# Refining a minibinder against Imm1

The starting design is a 70-residue minibinder that meets its target, the bacterial immunity protein Imm1, with a helix, three strands and a loop.

Target sequence: MEIVLDEWMGIRCQERIFNISSEAELLSILEKLDTNKHTLANLSTGNSYLMVVGGNGKYVVTGEENDVLFNLTLETAPSPLVKLNAGGQYGLFEAKYIIHRELAFRCAAEYFKLGHIPATDPDFNWERID

Starting design: NLIEEYDRLRREAEELAREIMRKKGLDANPVISVRFSPERDRWQVDIYFFLRERGGLIRRYKAFYPRRYQ

The binder's first helix lies by target Arg12 and Cys13, and its first strand hydrogen-bonds to target Glu15. On the second strand, binder Tyr48 and Phe50 cover a patch formed by target Tyr49, Met51 and Phe93. The following loop runs along the backbone of target Leu92 and Glu94, and the third strand reaches target Glu64.

All structures and effects on binding described here are computed predictions, with nothing measured in the lab. Each round alters the parent sequence, meaning the best design so far, and is judged against it. Changes are always made in the binder.

## The strands and their neighbors

In round 1, V34Y with R59P is predicted to be harmful. Binder Val34 makes a backbone hydrogen bond to target Glu15, while binder Arg59 only grazes target Leu69. The variant cannot be placed reliably on the target. Proline lacks the amide hydrogen used in strand pairing and may disturb the sheet, but the bulkier tyrosine could also be responsible.

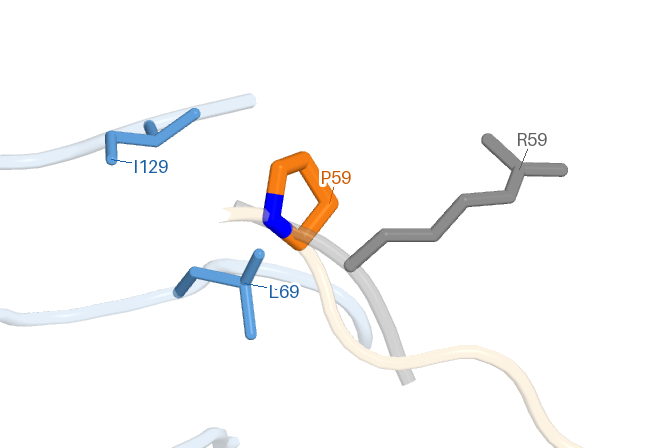
R59P near target Leu69 and Ile129, with the old side chain in gray, the new one in orange and target residues in blue. Throughout, dashed lines are the polar contacts of just the one model drawn; the discussion ignores those that don't recur across predictions.

Round 2 combines R10M and L57A, a pair predicted to be deleterious. Binder Leu57 nestles against target Tyr49, Thr62 and Leu69, whereas binder Arg10 makes only slight contact. No dependable binding arrangement emerges. Alanine is probably too short to fill the leucine's place, though its effect is not isolated.

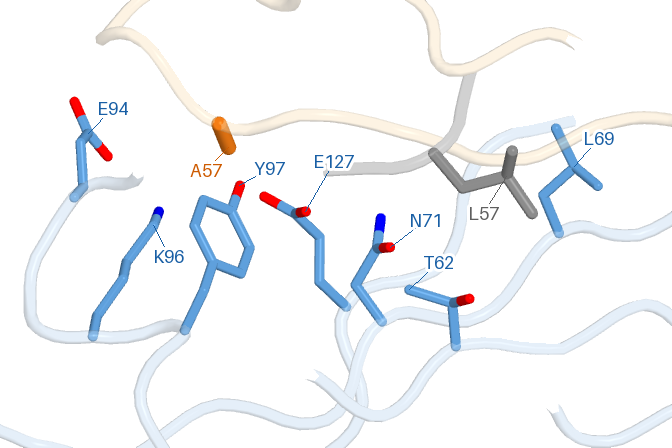
L57A, overlaid on the earlier design's pose, beside target Thr62, Leu69 and Asn71.

F50V, alone in round 3, is predicted to be harmful. The ring of binder Phe50 rests against target Met51 and Phe93, and with valine the binder's position becomes uncertain. Both side chains are hydrophobic, which suggests that this patch also needs the ring's reach and flat face.

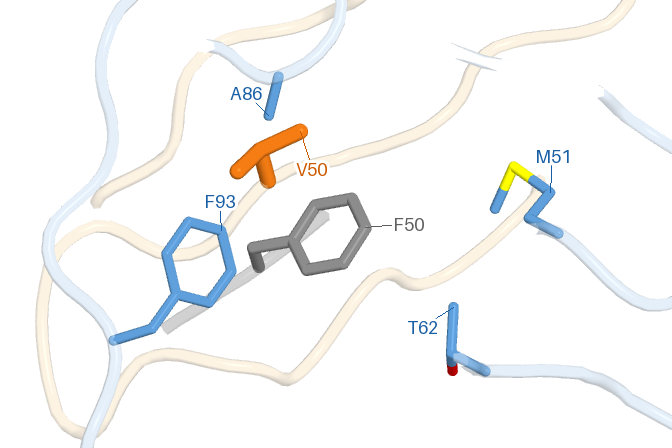
F50V with target Met51, Thr62, Ala86 and Phe93.

Round 4 brings V31Q and S33H, and the predicted effect is deleterious. Binder Val31 makes nonpolar contact with target Ala86, and binder Ser33 hydrogen-bonds to target Glu15. The variant gives no trustworthy complex to inspect, but both replacements are larger, and either might crowd this strand's approach.

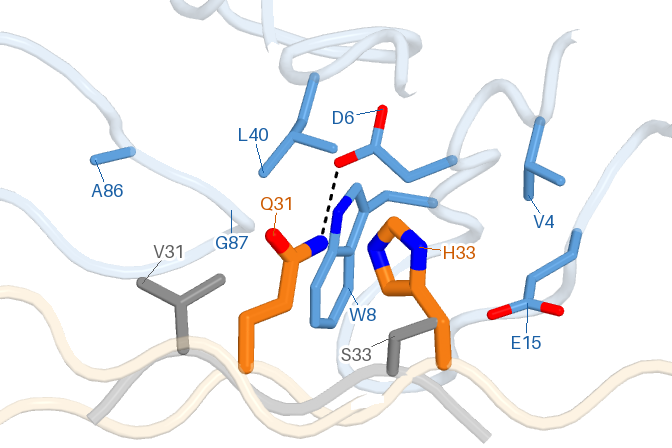
V31Q and S33H among target Trp8, Glu15, Leu40 and Ala86.

## The first helix and the aromatic patch

In round 5, I3D with S37D is predicted to be helpful. Binder position 3 just brushes target Arg12 before and after, position 37 has no consistent partner, and binder Arg60 loses its contact with target Tyr49. These contacts do not explain the gain, although a negative charge near target Arg12 may be favorable. Both aspartates enter the parent sequence.

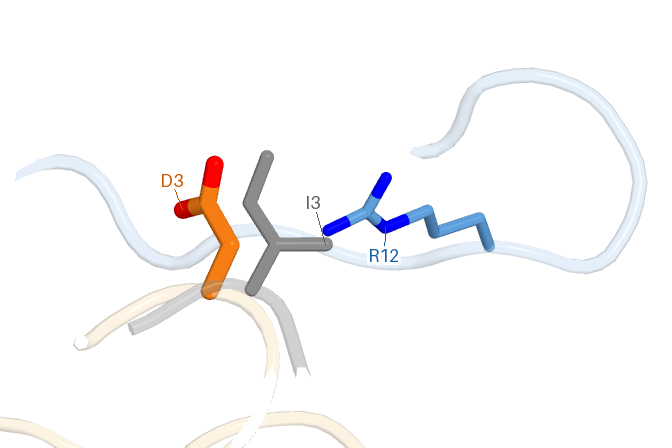
I3D beside target Arg12.

R10Y and Y48K follow in round 6 and are predicted to be strongly deleterious. Binder Arg10 now leans on target Cys13, while binder Tyr48 hydrogen-bonds to target Asn42 and lies against target Tyr49 and Met51. The variant's placement is unresolved. Flexible, charged lysine is plausibly a poor substitute for that ring, but the helix change may contribute.

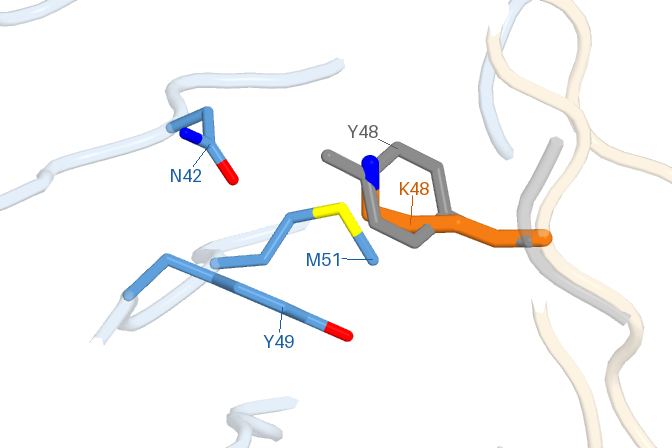
Y48K with target Asn42, Tyr49 and Met51.

Round 7 pairs Y48T with L57M, a combination predicted to be very harmful. No reliable complex is obtained. Threonine keeps a hydroxyl but probably cannot span target Asn42, Tyr49 and Met51 as tyrosine does. Methionine stays hydrophobic but lacks the branched shape that leucine presents to target Thr62 and Leu69. Either difference could matter.

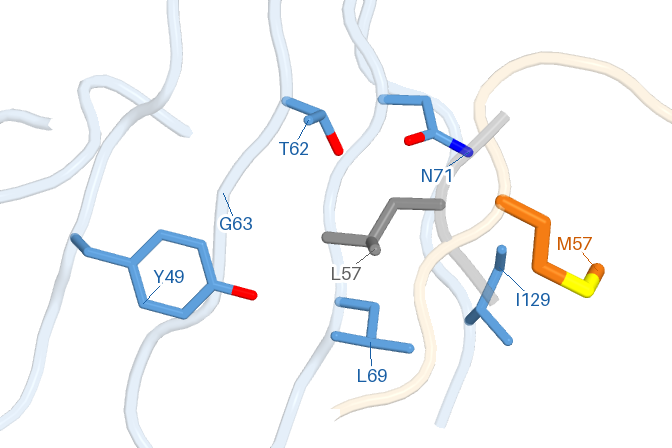
L57M near target Tyr49, Thr62, Leu69 and Asn71.

For round 8, R10N with F50Y, the prediction is a harmful effect. The binder again has no clear placement. Tyrosine adds a hydroxyl that could be costly to bury by target Met51 and Phe93, while asparagine offers less side chain than arginine to lay against target Cys13. The pairing leaves the cause open.

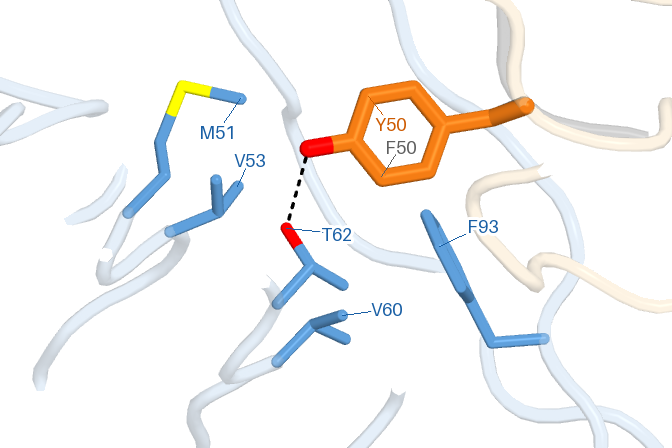
F50Y among target Met51, Val60, Thr62 and Phe93.

## The loop and the sheet beside it

G55S and R59W, in round 9, are predicted to be highly deleterious. Binder Gly55 forms a backbone hydrogen bond with target Leu92, and binder Arg59 only skims target Leu69. The new contacts cannot be read with confidence. Glycine permits backbone angles that other residues resist, so serine may strain the loop, though the large tryptophan is also a suspect.

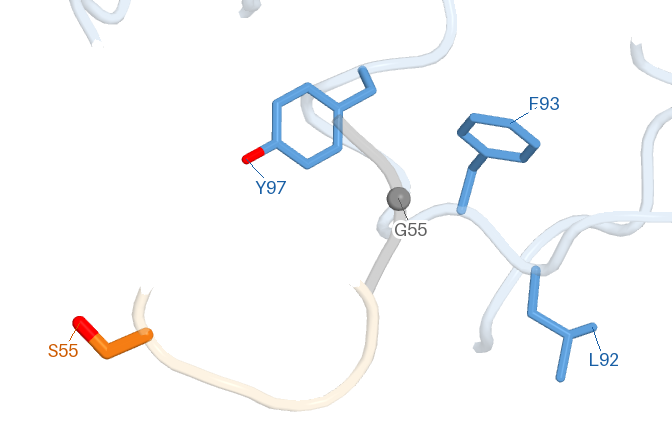
G55S, overlaid on the earlier design's pose, with target Leu92, Phe93 and Tyr97.

Round 10 makes the single change P30S, which is predicted to be harmful. Binder Pro30 has only glancing contact with target Gln89, and serine gains a backbone hydrogen bond to it. However, binder Arg35 loses contact with target Val4, and binder Tyr48 loses its hydrogen bond to target Asn42. Proline's rigidity may hold the sheet in a way that outweighs the local gain.

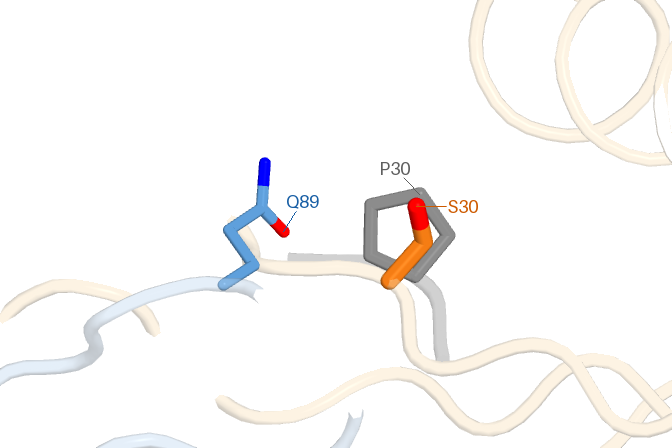
P30S beside target Gln89.

In round 11, R10F with F50S is predicted to be severely deleterious. The variant has no well-defined position on Imm1. Small, polar serine would leave target Met51 and Phe93 uncovered, consistent with the valine result, although replacing the arginine next to target Cys13 may add to the cost.

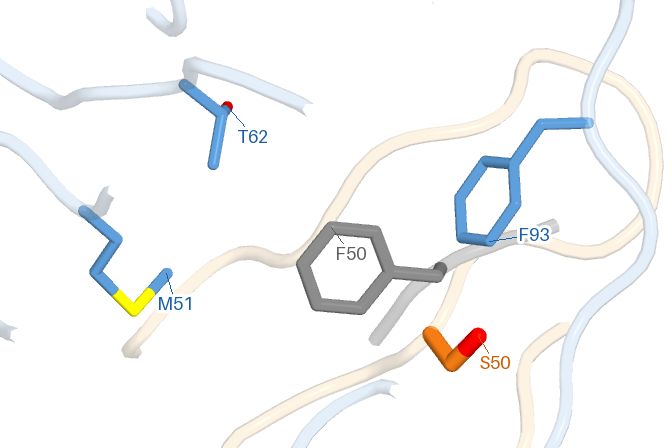
F50S with target Met51, Thr62 and Phe93.

Round 12 introduces G55L and L57S, with a very harmful predicted effect. The modelled complex is too uncertain to interpret. Leucine may hinder the loop's close backbone approach to target Leu92, while serine removes nonpolar surface facing target Thr62 and Leu69. Their shares cannot be separated.

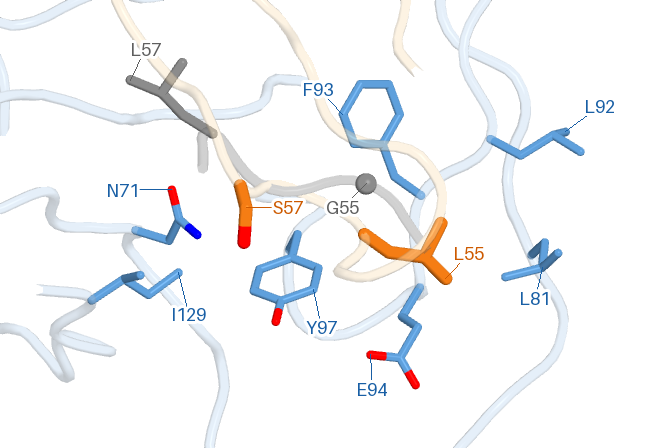
G55L and L57S near target Asn71, Leu92, Phe93 and Tyr97.

N29T and I58K together, in round 13, are predicted to be deleterious. Binder Asn29 lightly touches target Tyr90 and Gly91, as binder Ile58 does target Leu69 and Ile129. Such marginal contacts do not explain the result, and the variant supplies no reliable geometry.

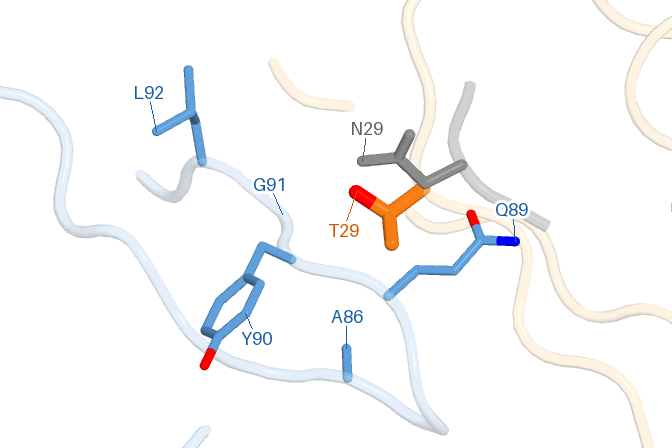
N29T near target Gln89, Tyr90 and Gly91.

Round 14 tests R60Y alone, and it is predicted to be strongly harmful. Binder Arg60 forms a salt bridge with target Glu64, which neutral tyrosine cannot reproduce, and the binder's placement becomes doubtful. The charge pair probably helps to secure the third strand against the target.

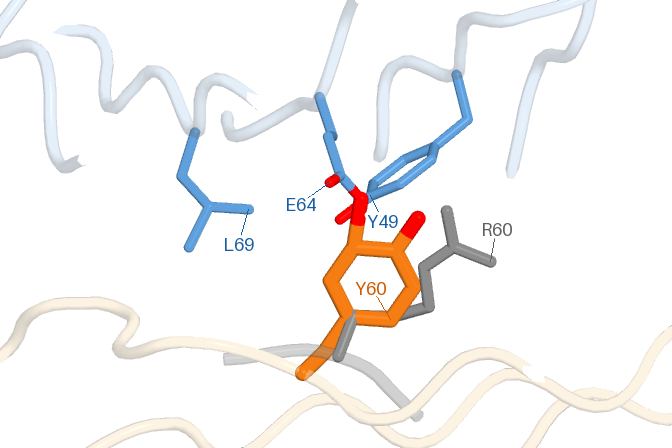
R60Y with target Tyr49, Glu64 and Leu69.

## Along target Gln89 to Glu94

N29M, in round 15, is predicted to be strongly beneficial. Where asparagine only grazes target Tyr90 and Gly91, methionine settles against target Gln89, Gly91 and Phe93. Binder Glu53 also gains contact with target Leu92. A longer, flexible, nonpolar side chain seems to fit this surface more closely. Met29 joins the parent sequence.

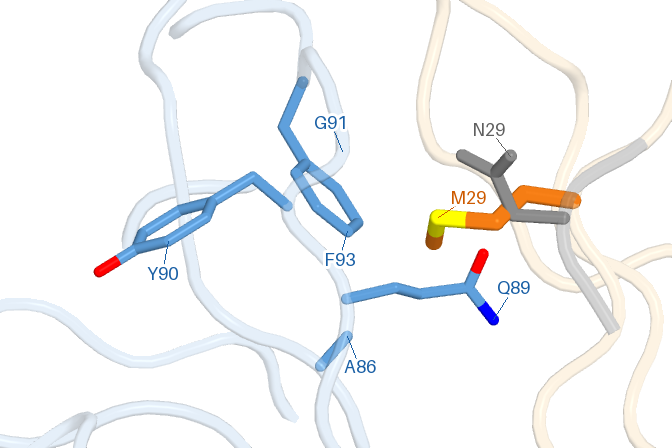
N29M among target Gln89, Tyr90, Gly91 and Phe93.

In round 16, R54T is predicted to be helpful. Binder Arg54 has a salt bridge to target Glu94 and backbone hydrogen bonds to target Leu92 and Glu94. Threonine keeps only the backbone bond and close contact with target Glu94. Elsewhere, binder Met29 loses contact with target Phe93, and binder Glu53 with target Leu92. These losses do not explain the improvement, though a compact side chain may suit the loop. Thr54 is carried forward.

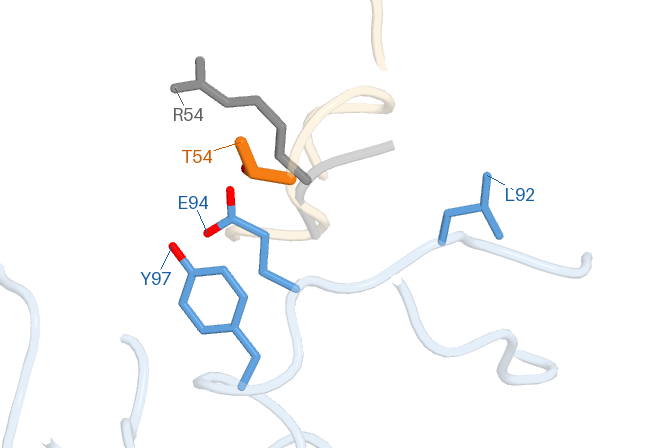
R54T with target Leu92, Glu94 and Tyr97.

## From the helix across to the loop and sheet

Round 17 combines Y6N and D7E, which are predicted to be beneficial. Binder Asn6 keeps tyrosine's hydrogen bond to the backbone of target Cys13, but gives up its packing there and its bond to target Glu15. Binder Glu7 preserves the salt bridge with target Arg12, and binder Asp3 gains a hydrogen bond to target Gln14. The helix may sit more comfortably, although neither change can be credited alone. Both are kept.

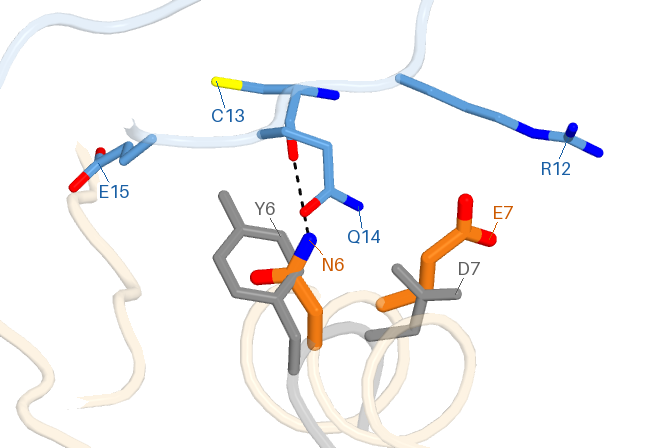
Y6N and D7E alongside target Arg12, Cys13, Gln14 and Glu15.

T54W, the change in round 18, is predicted to be highly deleterious. Tryptophan still lies against target Glu94, but the backbone hydrogen bond disappears. Arginine and threonine both maintain that bond, so the bulky ring may be pushing the two backbones out of alignment.

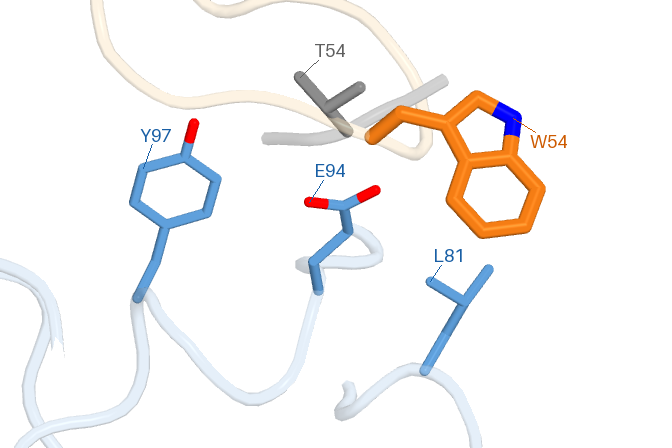
T54W near target Leu81, Glu94 and Tyr97.

In round 19, M29I with Y48R is predicted to be harmful. Isoleucine retains contact with target Gln89 but not Gly91. Arginine keeps tyrosine's partners and adds a hydrogen bond to target Tyr49, while binder Phe50 and Arg60 gain contact with target Thr62 and Tyr49, respectively. Isoleucine's shorter reach, or the cost of placing a charge by target Met51, may outweigh these additions.

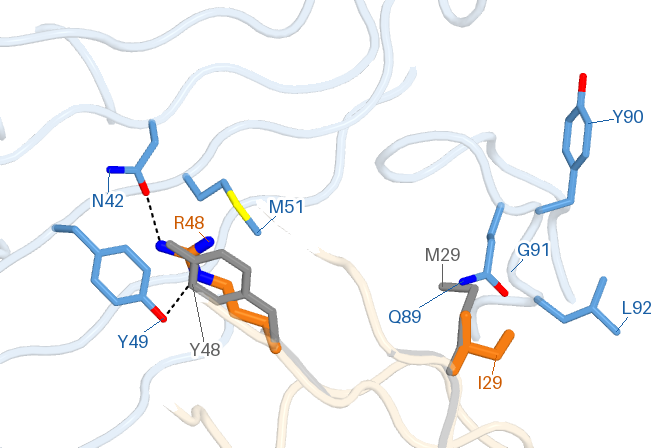
Y48R and M29I with target Asn42, Tyr49, Met51, Gln89 and Gly91.

## The whole interface

The best design carries I3D, Y6N, D7E, N29M, S37D and R54T. Together they are predicted to be strongly beneficial relative to the start, and the interface is modelled with confidence.

Final design: NLDEENERLRREAEELAREIMRKKGLDAMPVISVRFDPERDRWQVDIYFFLRETGGLIRRYKAFYPRRYQ

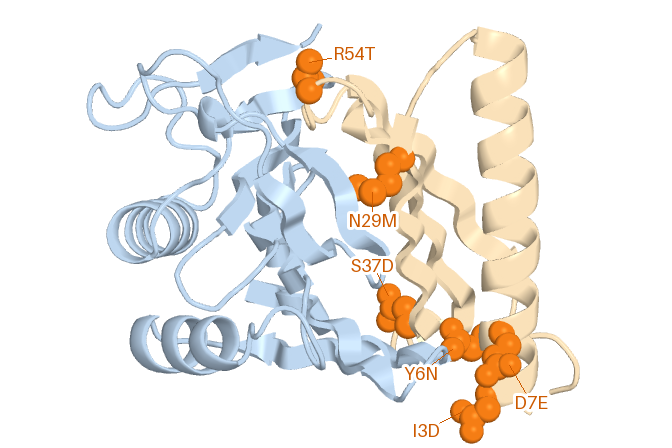
The final complex, with the target in pale blue, the binder in pale orange and side chains that differ from the start as orange spheres.

The clearest preferences come from single changes. The predictions favor a binder with phenylalanine at position 50 against target Met51 and Phe93, arginine at 60 opposite target Glu64, and flexible, nonpolar methionine at 29 over target Gln89 and Gly91. They also favor proline at 30 and a compact threonine at 54 that preserves the backbone bond to target Glu94.

Paired changes give less direct support for keeping the binder's aromatic Tyr48, hydrophobic Leu57, flexible Gly55 and small Val31, Ser33 and Val34. On the helix, the favored combination is acidic residues at 3 and 7 with asparagine at 6, facing target Arg12 to Gln14.

The predictions argue against shrinking the hydrophobic anchors or making them polar, removing the positive charge at 60, or putting a bulky ring at 54. Added contacts alone are a poor guide, since a hydrogen bond gained in one place can come with a poorer predicted fit overall.